Interviewer: How does a minibinder grip a site on bacterial ribonuclease H where hydrophobic side chains lie among charges and exposed backbone?

The target is: MTDTQAGTTTQTQVVIYTDGACKGNPGPGGWGVLLAMGDTEKELFGGEPVTTNNRMEMTAVIEALAALKRPCRVTLYLDSEYVRKGITEWIHGWKARGWRTAAKAPVKNVDLWQRLDALVTSSGHKIDWRWVKGHNGDPGNERADALANQGVERALGRR

The starting binder is: QPFGMSMAERSPLYRRLKRQGLSPEEIRRRIRREAAEYRRRNNNPAGRAAFAAEAREFRETLR

Backbone model:
Amino acid sequence: MTDTQAGTTTQTQVVIYTDGACKGNPGPGGWGVLLAMGDTEKELFGGEPVTTNNRMEMTAVIEALAALKRPCRVTLYLDSEYVRKGITEWIHGWKARGWRTAAKAPVKNVDLWQRLDALVTSSGHKIDWRWVKGHNGDPGNERADALANQGVERALGRR
Amino acid sequence: QPFGMSMAERSPLYRRLKRQGLSPEEIRRRIRREAAEYRRRNNNPAGRAAFAAEAREFRETLR
């Protein structure tokens, strides 16, 4: 008869907000993630005692995607020019050159870029990247920022 | 918290109202009102069952 129940509802849709924070460069940092599906939400956060803001922004995205154990359609909101440029511009050349810059130096933060690339290209996710300007009042962005700051506090030993 | 309108729904509403020119404070008030209305509509046996099924699917999606 009909198999209409298998239509567009077969792939799980998840909305994700990420943010990173760091006091100093380097210094104590944190990352925050809010994942939502329908009316359910999950919050993640963590911290590192000596890191950078760019590393925390990358870590938030990595942790968010790594939390998904099956392919999803993902809408991912983040405020990171560094991640944007890496994903949309730099990564193609890095991979072509075996993860070295045009000057043949090692790629900065290559450990995180390799993890992110694997999650983006090999996990089966369909990712809609939503590059947003800083704290613009969006409740999802605000919550991710709060979680990243909780991560900083954890790195400082305050939680 | 069930029926609070997740970010899958709140973020698009926020962005739409911002395009209409509402202030951030006005937008937050409107989102709270709509979330409360959504909760009232769905906090019944059928709505609770649907939320429970959704929460189970979410849990099975996460590590």

Designer: It combines packing with hydrogen bonds, mainly through its first and third helices. Every structure and binding outcome here is computed rather than measured.

Interviewer: Does Met7→Ile/Thr61→Val in the binder hurt or help?

Designer: It helps predicted binding, and both substitutions stay. In helix 1, Ile7 keeps methionine's contacts with target Tyr17, Leu34, Pro139 and Gly140. In helix 3, Val61 packs against target Arg70 instead of hydrogen-bonding to it. Either could be responsible.

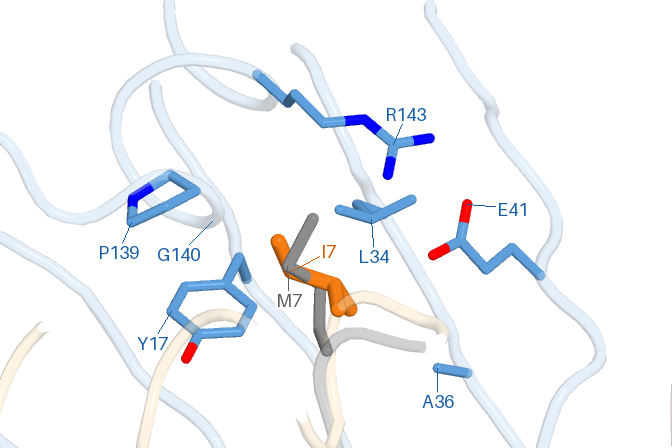
Met7→Ile near target Tyr17, Leu34 and Pro139, with the old side chain gray, the new orange and target residues blue. Dashes in these pictures mark polar contacts in a single prediction; the text goes by what most predictions agree on, which may be fewer bonds.

Interviewer: With Phe51→His, is binding stronger or weaker?

Designer: Weaker, by prediction. Either ring in helix 3 rests against target Asp39, so the contacts don't explain the loss.

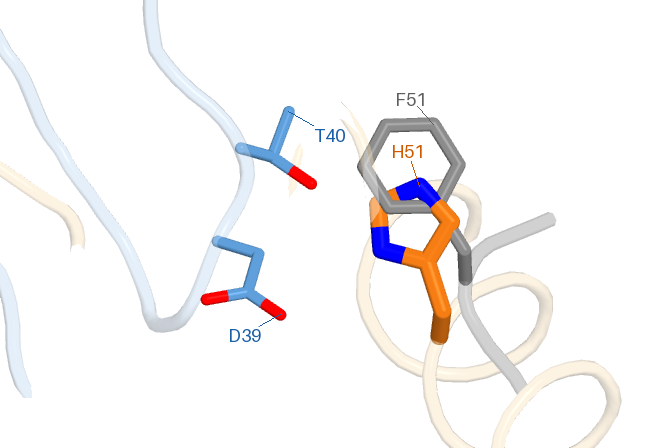
Phe51→His beside target Asp39 and Thr40.

Interviewer: Does the Ser6→His/Arg15→Lys mutant bind more tightly than the best design so far?

Designer: No, predicted binding is far weaker. In the binder's opening loop, His6 loses serine's hydrogen bond to target Gly38. Lys15, though still positive, loses arginine's salt bridge to target Asp138 and hydrogen bonds to Tyr17 and Tyr77.

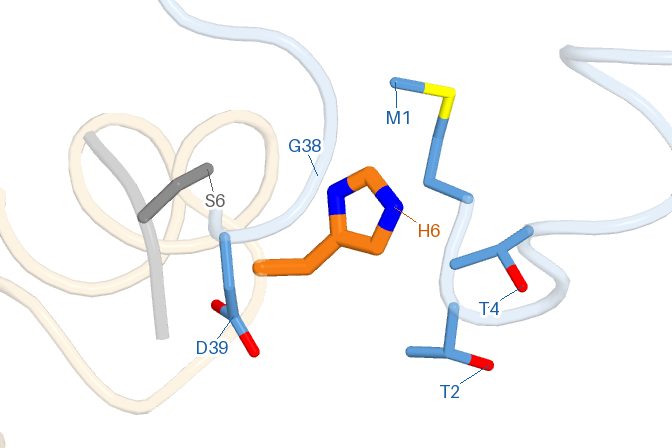
Ser6→His near target Gly38 and Asp39, with the old binder overlaid on the new pose.

Interviewer: Is the binder improved by Tyr14→Trp/Glu54→Leu?

Designer: It appears so in the model, and both carry forward. The larger Trp14 extends its packing to target Asn136 and hydrogen-bonds to Gly137's backbone. Leu54 still covers target Met37 and Gly38, giving up a hydrogen bond to Asp39 but plausibly relieving repulsion from that acid.

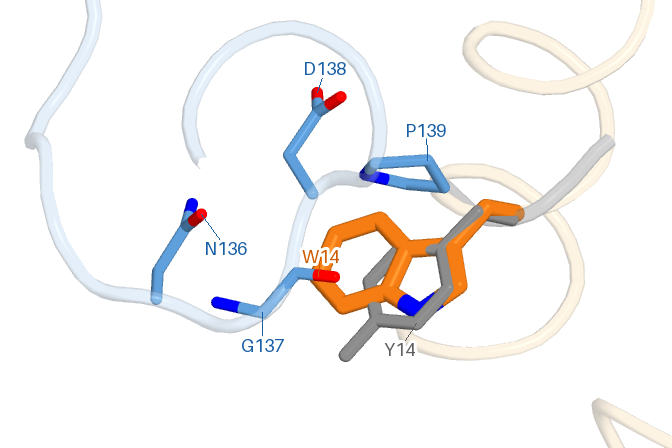
Tyr14→Trp against target Asn136 through Pro139.

Interviewer: After Leu54→Phe, does it bind more or less avidly?

Designer: Much less avidly, the prediction suggests. Leucine fits against target Met37 and Gly38, whereas this mutant cannot be placed reliably. The ring may be too bulky.

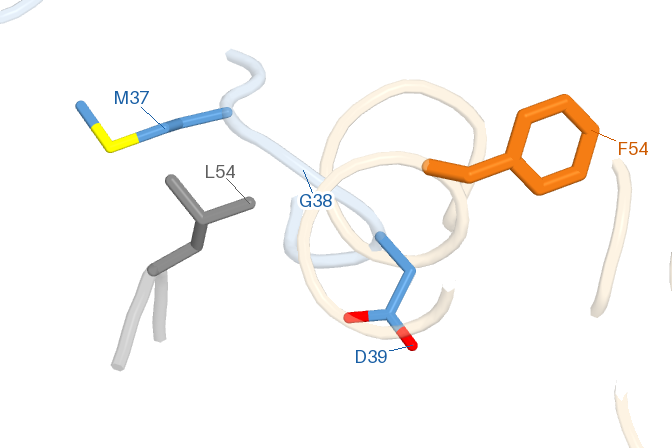
Leu54→Phe overlaid on the earlier pose, near target Met37, Gly38 and Asp39.

Interviewer: Does Phe51→His/Leu62→Val help or hurt?

Designer: It hurts predicted binding. His51 adds a hydrogen bond to target Asp39, while Val62, in the binder's tail, shifts from target Lys42 to Leu35. Packing against target Thr12 and Cys72 disappears elsewhere, perhaps offsetting the gains.

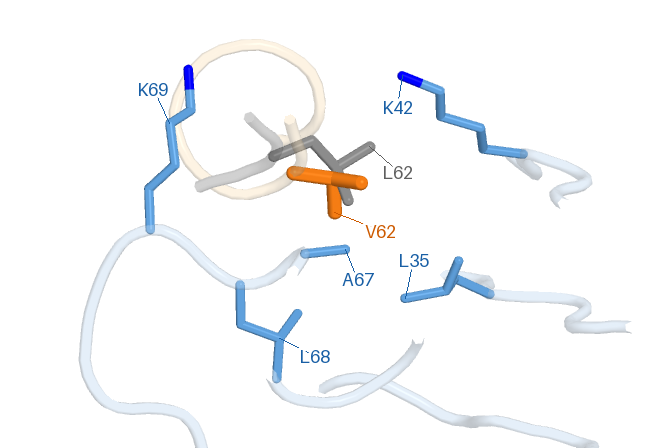
Leu62→Val near target Leu35 and Lys42.

Interviewer: Stronger or weaker with Pro12→Asp?

Designer: Stronger in the model, so Asp12 stays. Proline makes no lasting contact, and aspartate only grazes target Tyr77. The benefit may be indirect: replacing proline could let helix 1 settle differently, and binder Arg10 now meets target Pro139.

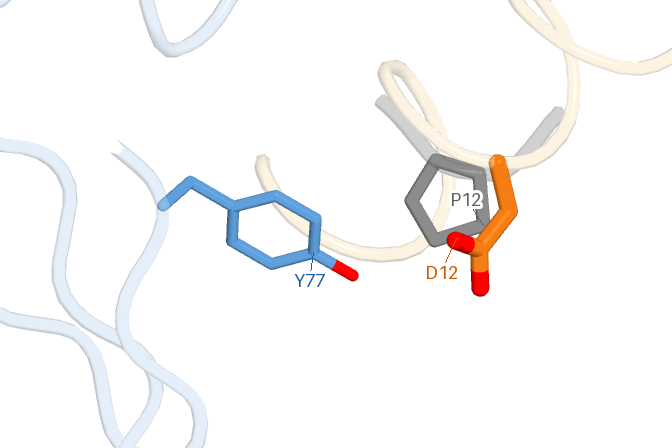
Pro12→Asp near target Tyr77.

Interviewer: Does Ile7→Thr/Glu60→Trp tighten binding?

Designer: No, computed binding weakens. The smaller, polar Thr7 hydrogen-bonds to target Glu41 but loses isoleucine's packing against Tyr17 and Gly140. Trp60 leans on target Arg70, which glutamate hardly reaches. The lost packing may outweigh these additions.

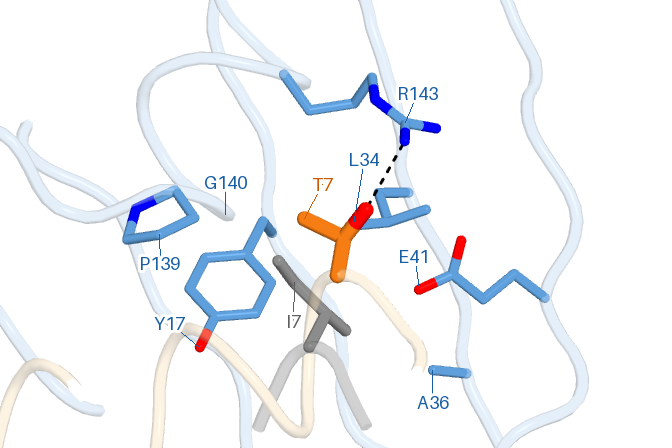
Ile7→Thr among target Tyr17, Leu34, Glu41 and Pro139.

Interviewer: Is Leu62→Val alone an improvement?

Designer: Apparently not; predicted binding is about the same, so leucine stays. Valine again exchanges target Lys42 for Leu35, and the binder's backbone gains hydrogen bonds to target Lys42 and Lys69. The trade seems even.

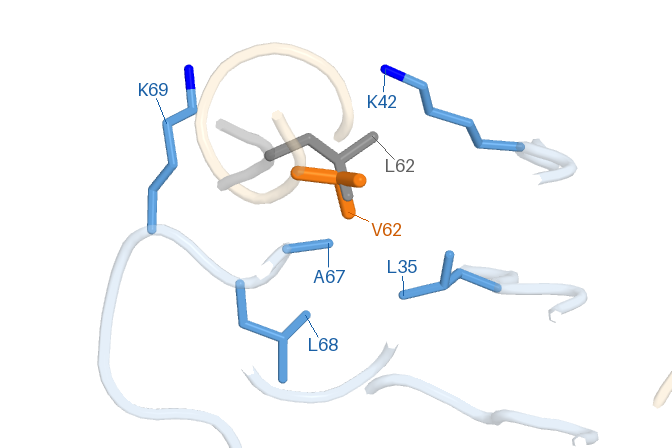
Leu62→Val near target Leu35, Lys42 and Lys69.

Interviewer: Is binding more or less avid after Arg15→Val/Ala55→Asn?

Designer: Less avid, as modelled. The short, neutral Val15 loses the salt bridge to target Asp138 and the contacts with Tyr77. Binder position 55 only brushes target Thr40 either way, so losing arginine is the likelier cause, though it isn't isolated.

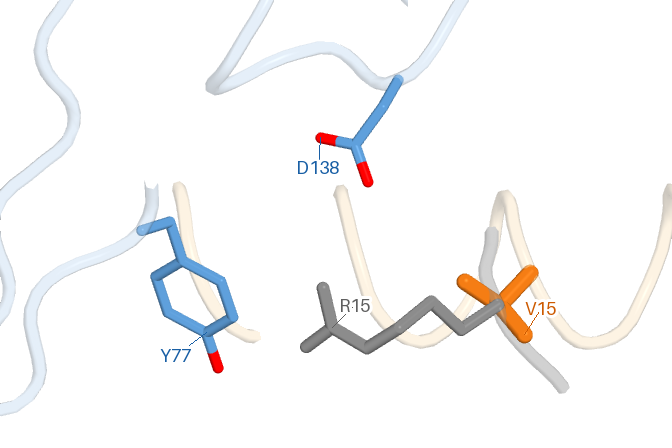
Arg15→Val near target Tyr77 and Asp138.

Interviewer: Does Arg10→Trp/Ser11→Arg hurt or help?

Designer: It hurts predicted binding badly, and no dependable pose emerges. Beforehand, Arg10 lies against target Pro139, and Ser11 hydrogen-bonds to target Tyr17, Asp138 and Gly140. Arginine may not fit serine's small polar niche, although tryptophan could contribute too.

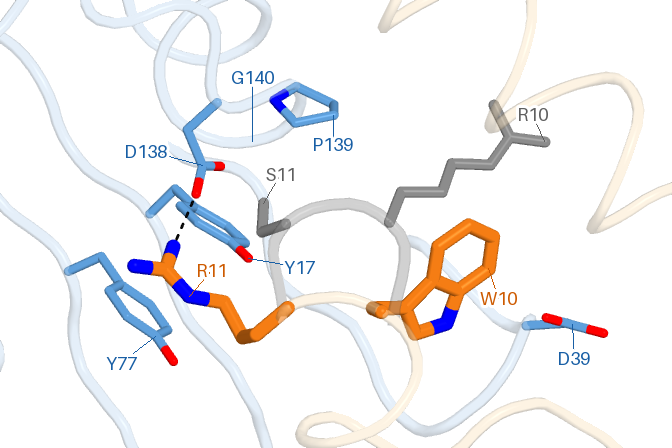
Arg10→Trp/Ser11→Arg near target Tyr17, Asp138 and Pro139.

Interviewer: Is the Pro2→Trp/Phe58→Tyr mutant a stronger or weaker binder?

Designer: Far weaker, by prediction. Trp2 loses proline's faint contact with target Asp39. Phe58 lies across the target's strands; tyrosine there hydrogen-bonds to the backbone of target Leu35 and Lys42 but stops packing against Leu35 and Ala36. Those bonds may not repay the cost of burying a hydroxyl.

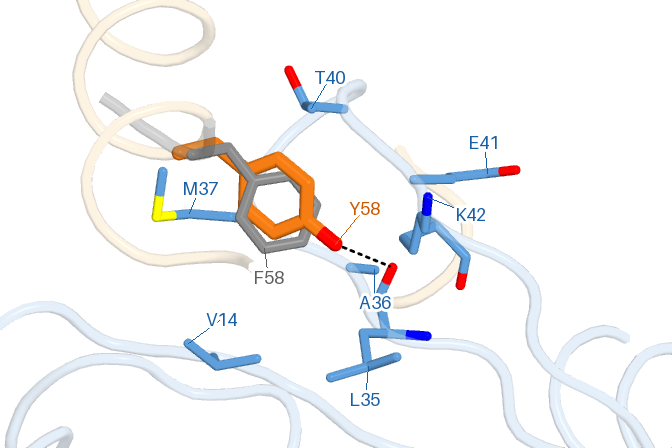
Phe58→Tyr among target Leu35, Ala36, Met37 and Lys42.

Interviewer: Does Leu62→Tyr/Arg63→Lys bind more tightly than the best design so far?

Designer: No, it is expected to bind more weakly. Tyr62 keeps leucine's contact with target Lys42. Lys63 loses arginine's hydrogen bonds to the backbone of target Ala66 and Ala67 and most of its packing, which probably loosens the tail.

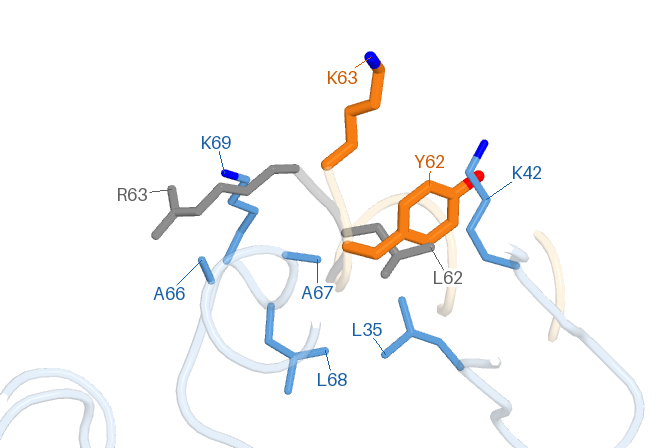
Leu62→Tyr/Arg63→Lys near target Lys42, Ala66, Ala67 and Lys69.

Interviewer: Does Phe3→Met/Phe51→Leu improve the binder?

Designer: It appears not; predicted binding worsens. Binder position 3 loses its backbone hydrogen bond to target Asp39. Leu51 still meets that aspartate but no longer reaches target Thr40. Either missing ring could matter.

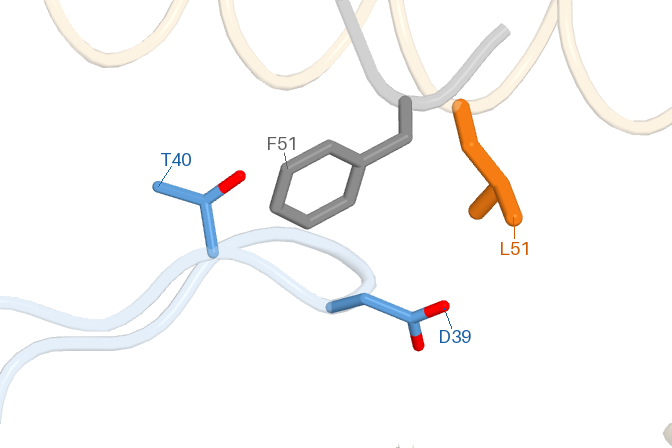
Phe51→Leu beside target Asp39 and Thr40.

Interviewer: With Phe51→His on the present design, is binding more or less avid?

Designer: More avid, the model suggests, and histidine is kept. It trades phenylalanine's packing against target Thr40 for a hydrogen bond to Asp39. That bond can't be the whole explanation, since the unsuccessful Phe51→His/Leu62→Val mutant has it too. Both earlier histidine mutants lack binder Asp12, so the surrounding sequence seems to matter.

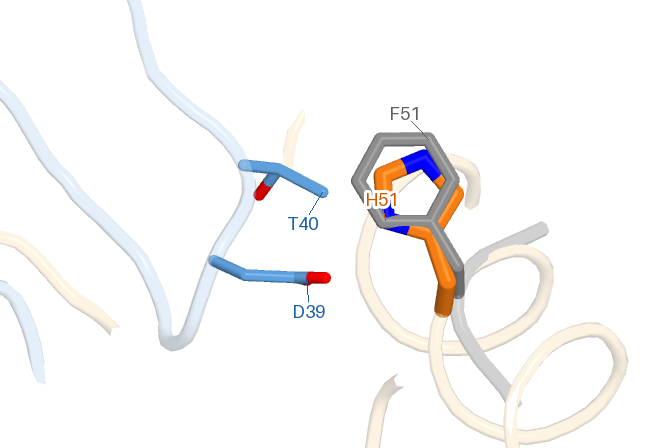
Phe51→His beside target Asp39 and Thr40.

Interviewer: Does Leu54→Ile/Glu57→Leu help or hurt?

Designer: It hurts computed binding. Ile54 keeps target Met37 and adds Gly38. Leu57 packs against target Met1, Thr12 and Met37, but forfeits glutamate's hydrogen bond to Thr12 and salt bridge to Arg70. Extra packing apparently fails to replace those polar links.

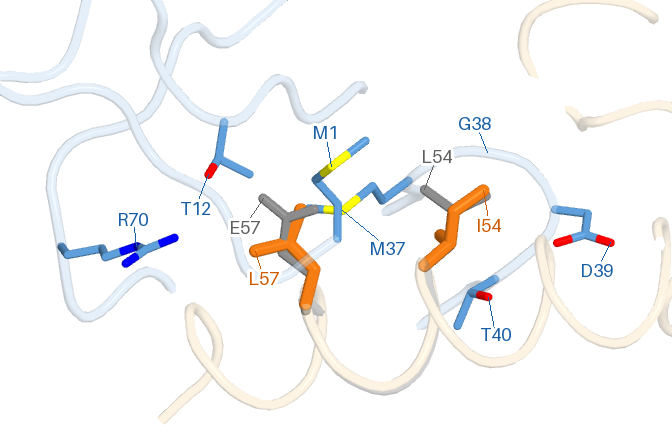
Leu54→Ile/Glu57→Leu near target Thr12, Met37 and Arg70.

Interviewer: Which design comes out best overall?

Designer: The one carrying Met7→Ile/Pro12→Asp/Tyr14→Trp/Phe51→His/Glu54→Leu/Thr61→Val. It is predicted to bind far better than the starting binder, with a confidently modelled interface.

Its sequence is: QPFGMSIAERSDLWRRLKRQGLSPEEIRRRIRREAAEYRRRNNNPAGRAAHAALAREFREVLR

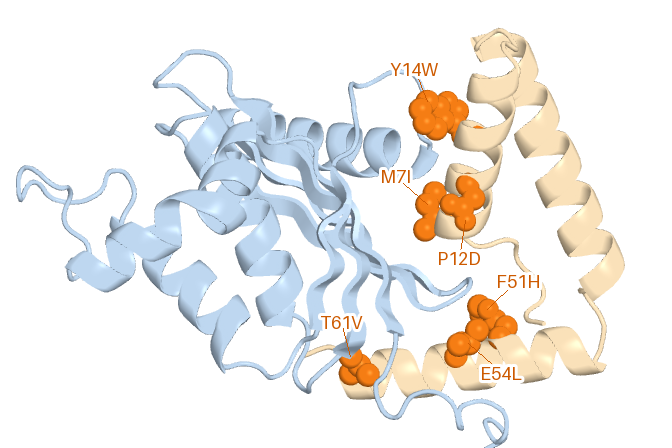
The final complex, with the target pale blue, the binder pale orange and substituted side chains as orange spheres.

Interviewer: What does this target want from a binder?

Designer: In helix 1, the predictions favor hydrophobic Ile7 against target Tyr17 and Leu34, with small polar Ser11, broad aromatic Trp14 and positive Arg15 around the target's Asp138 loop. They prefer aspartate to proline at binder position 12.

In helix 3, they favor Leu54 and Phe58 over target Met37, Glu57 paired with target Arg70, and Val61 alongside. His51 suits target Asp39 only in the later design. In the tail, Arg63 holds target backbone, while position 62 accepts leucine or valine.

They argue against an aromatic ring at binder position 54. Less certainly, because those substitutions come in pairs, they also disfavor bulk at positions 6 and 11, a hydroxyl at 7 or 58, and giving up the polar links at 15, 57 and 63.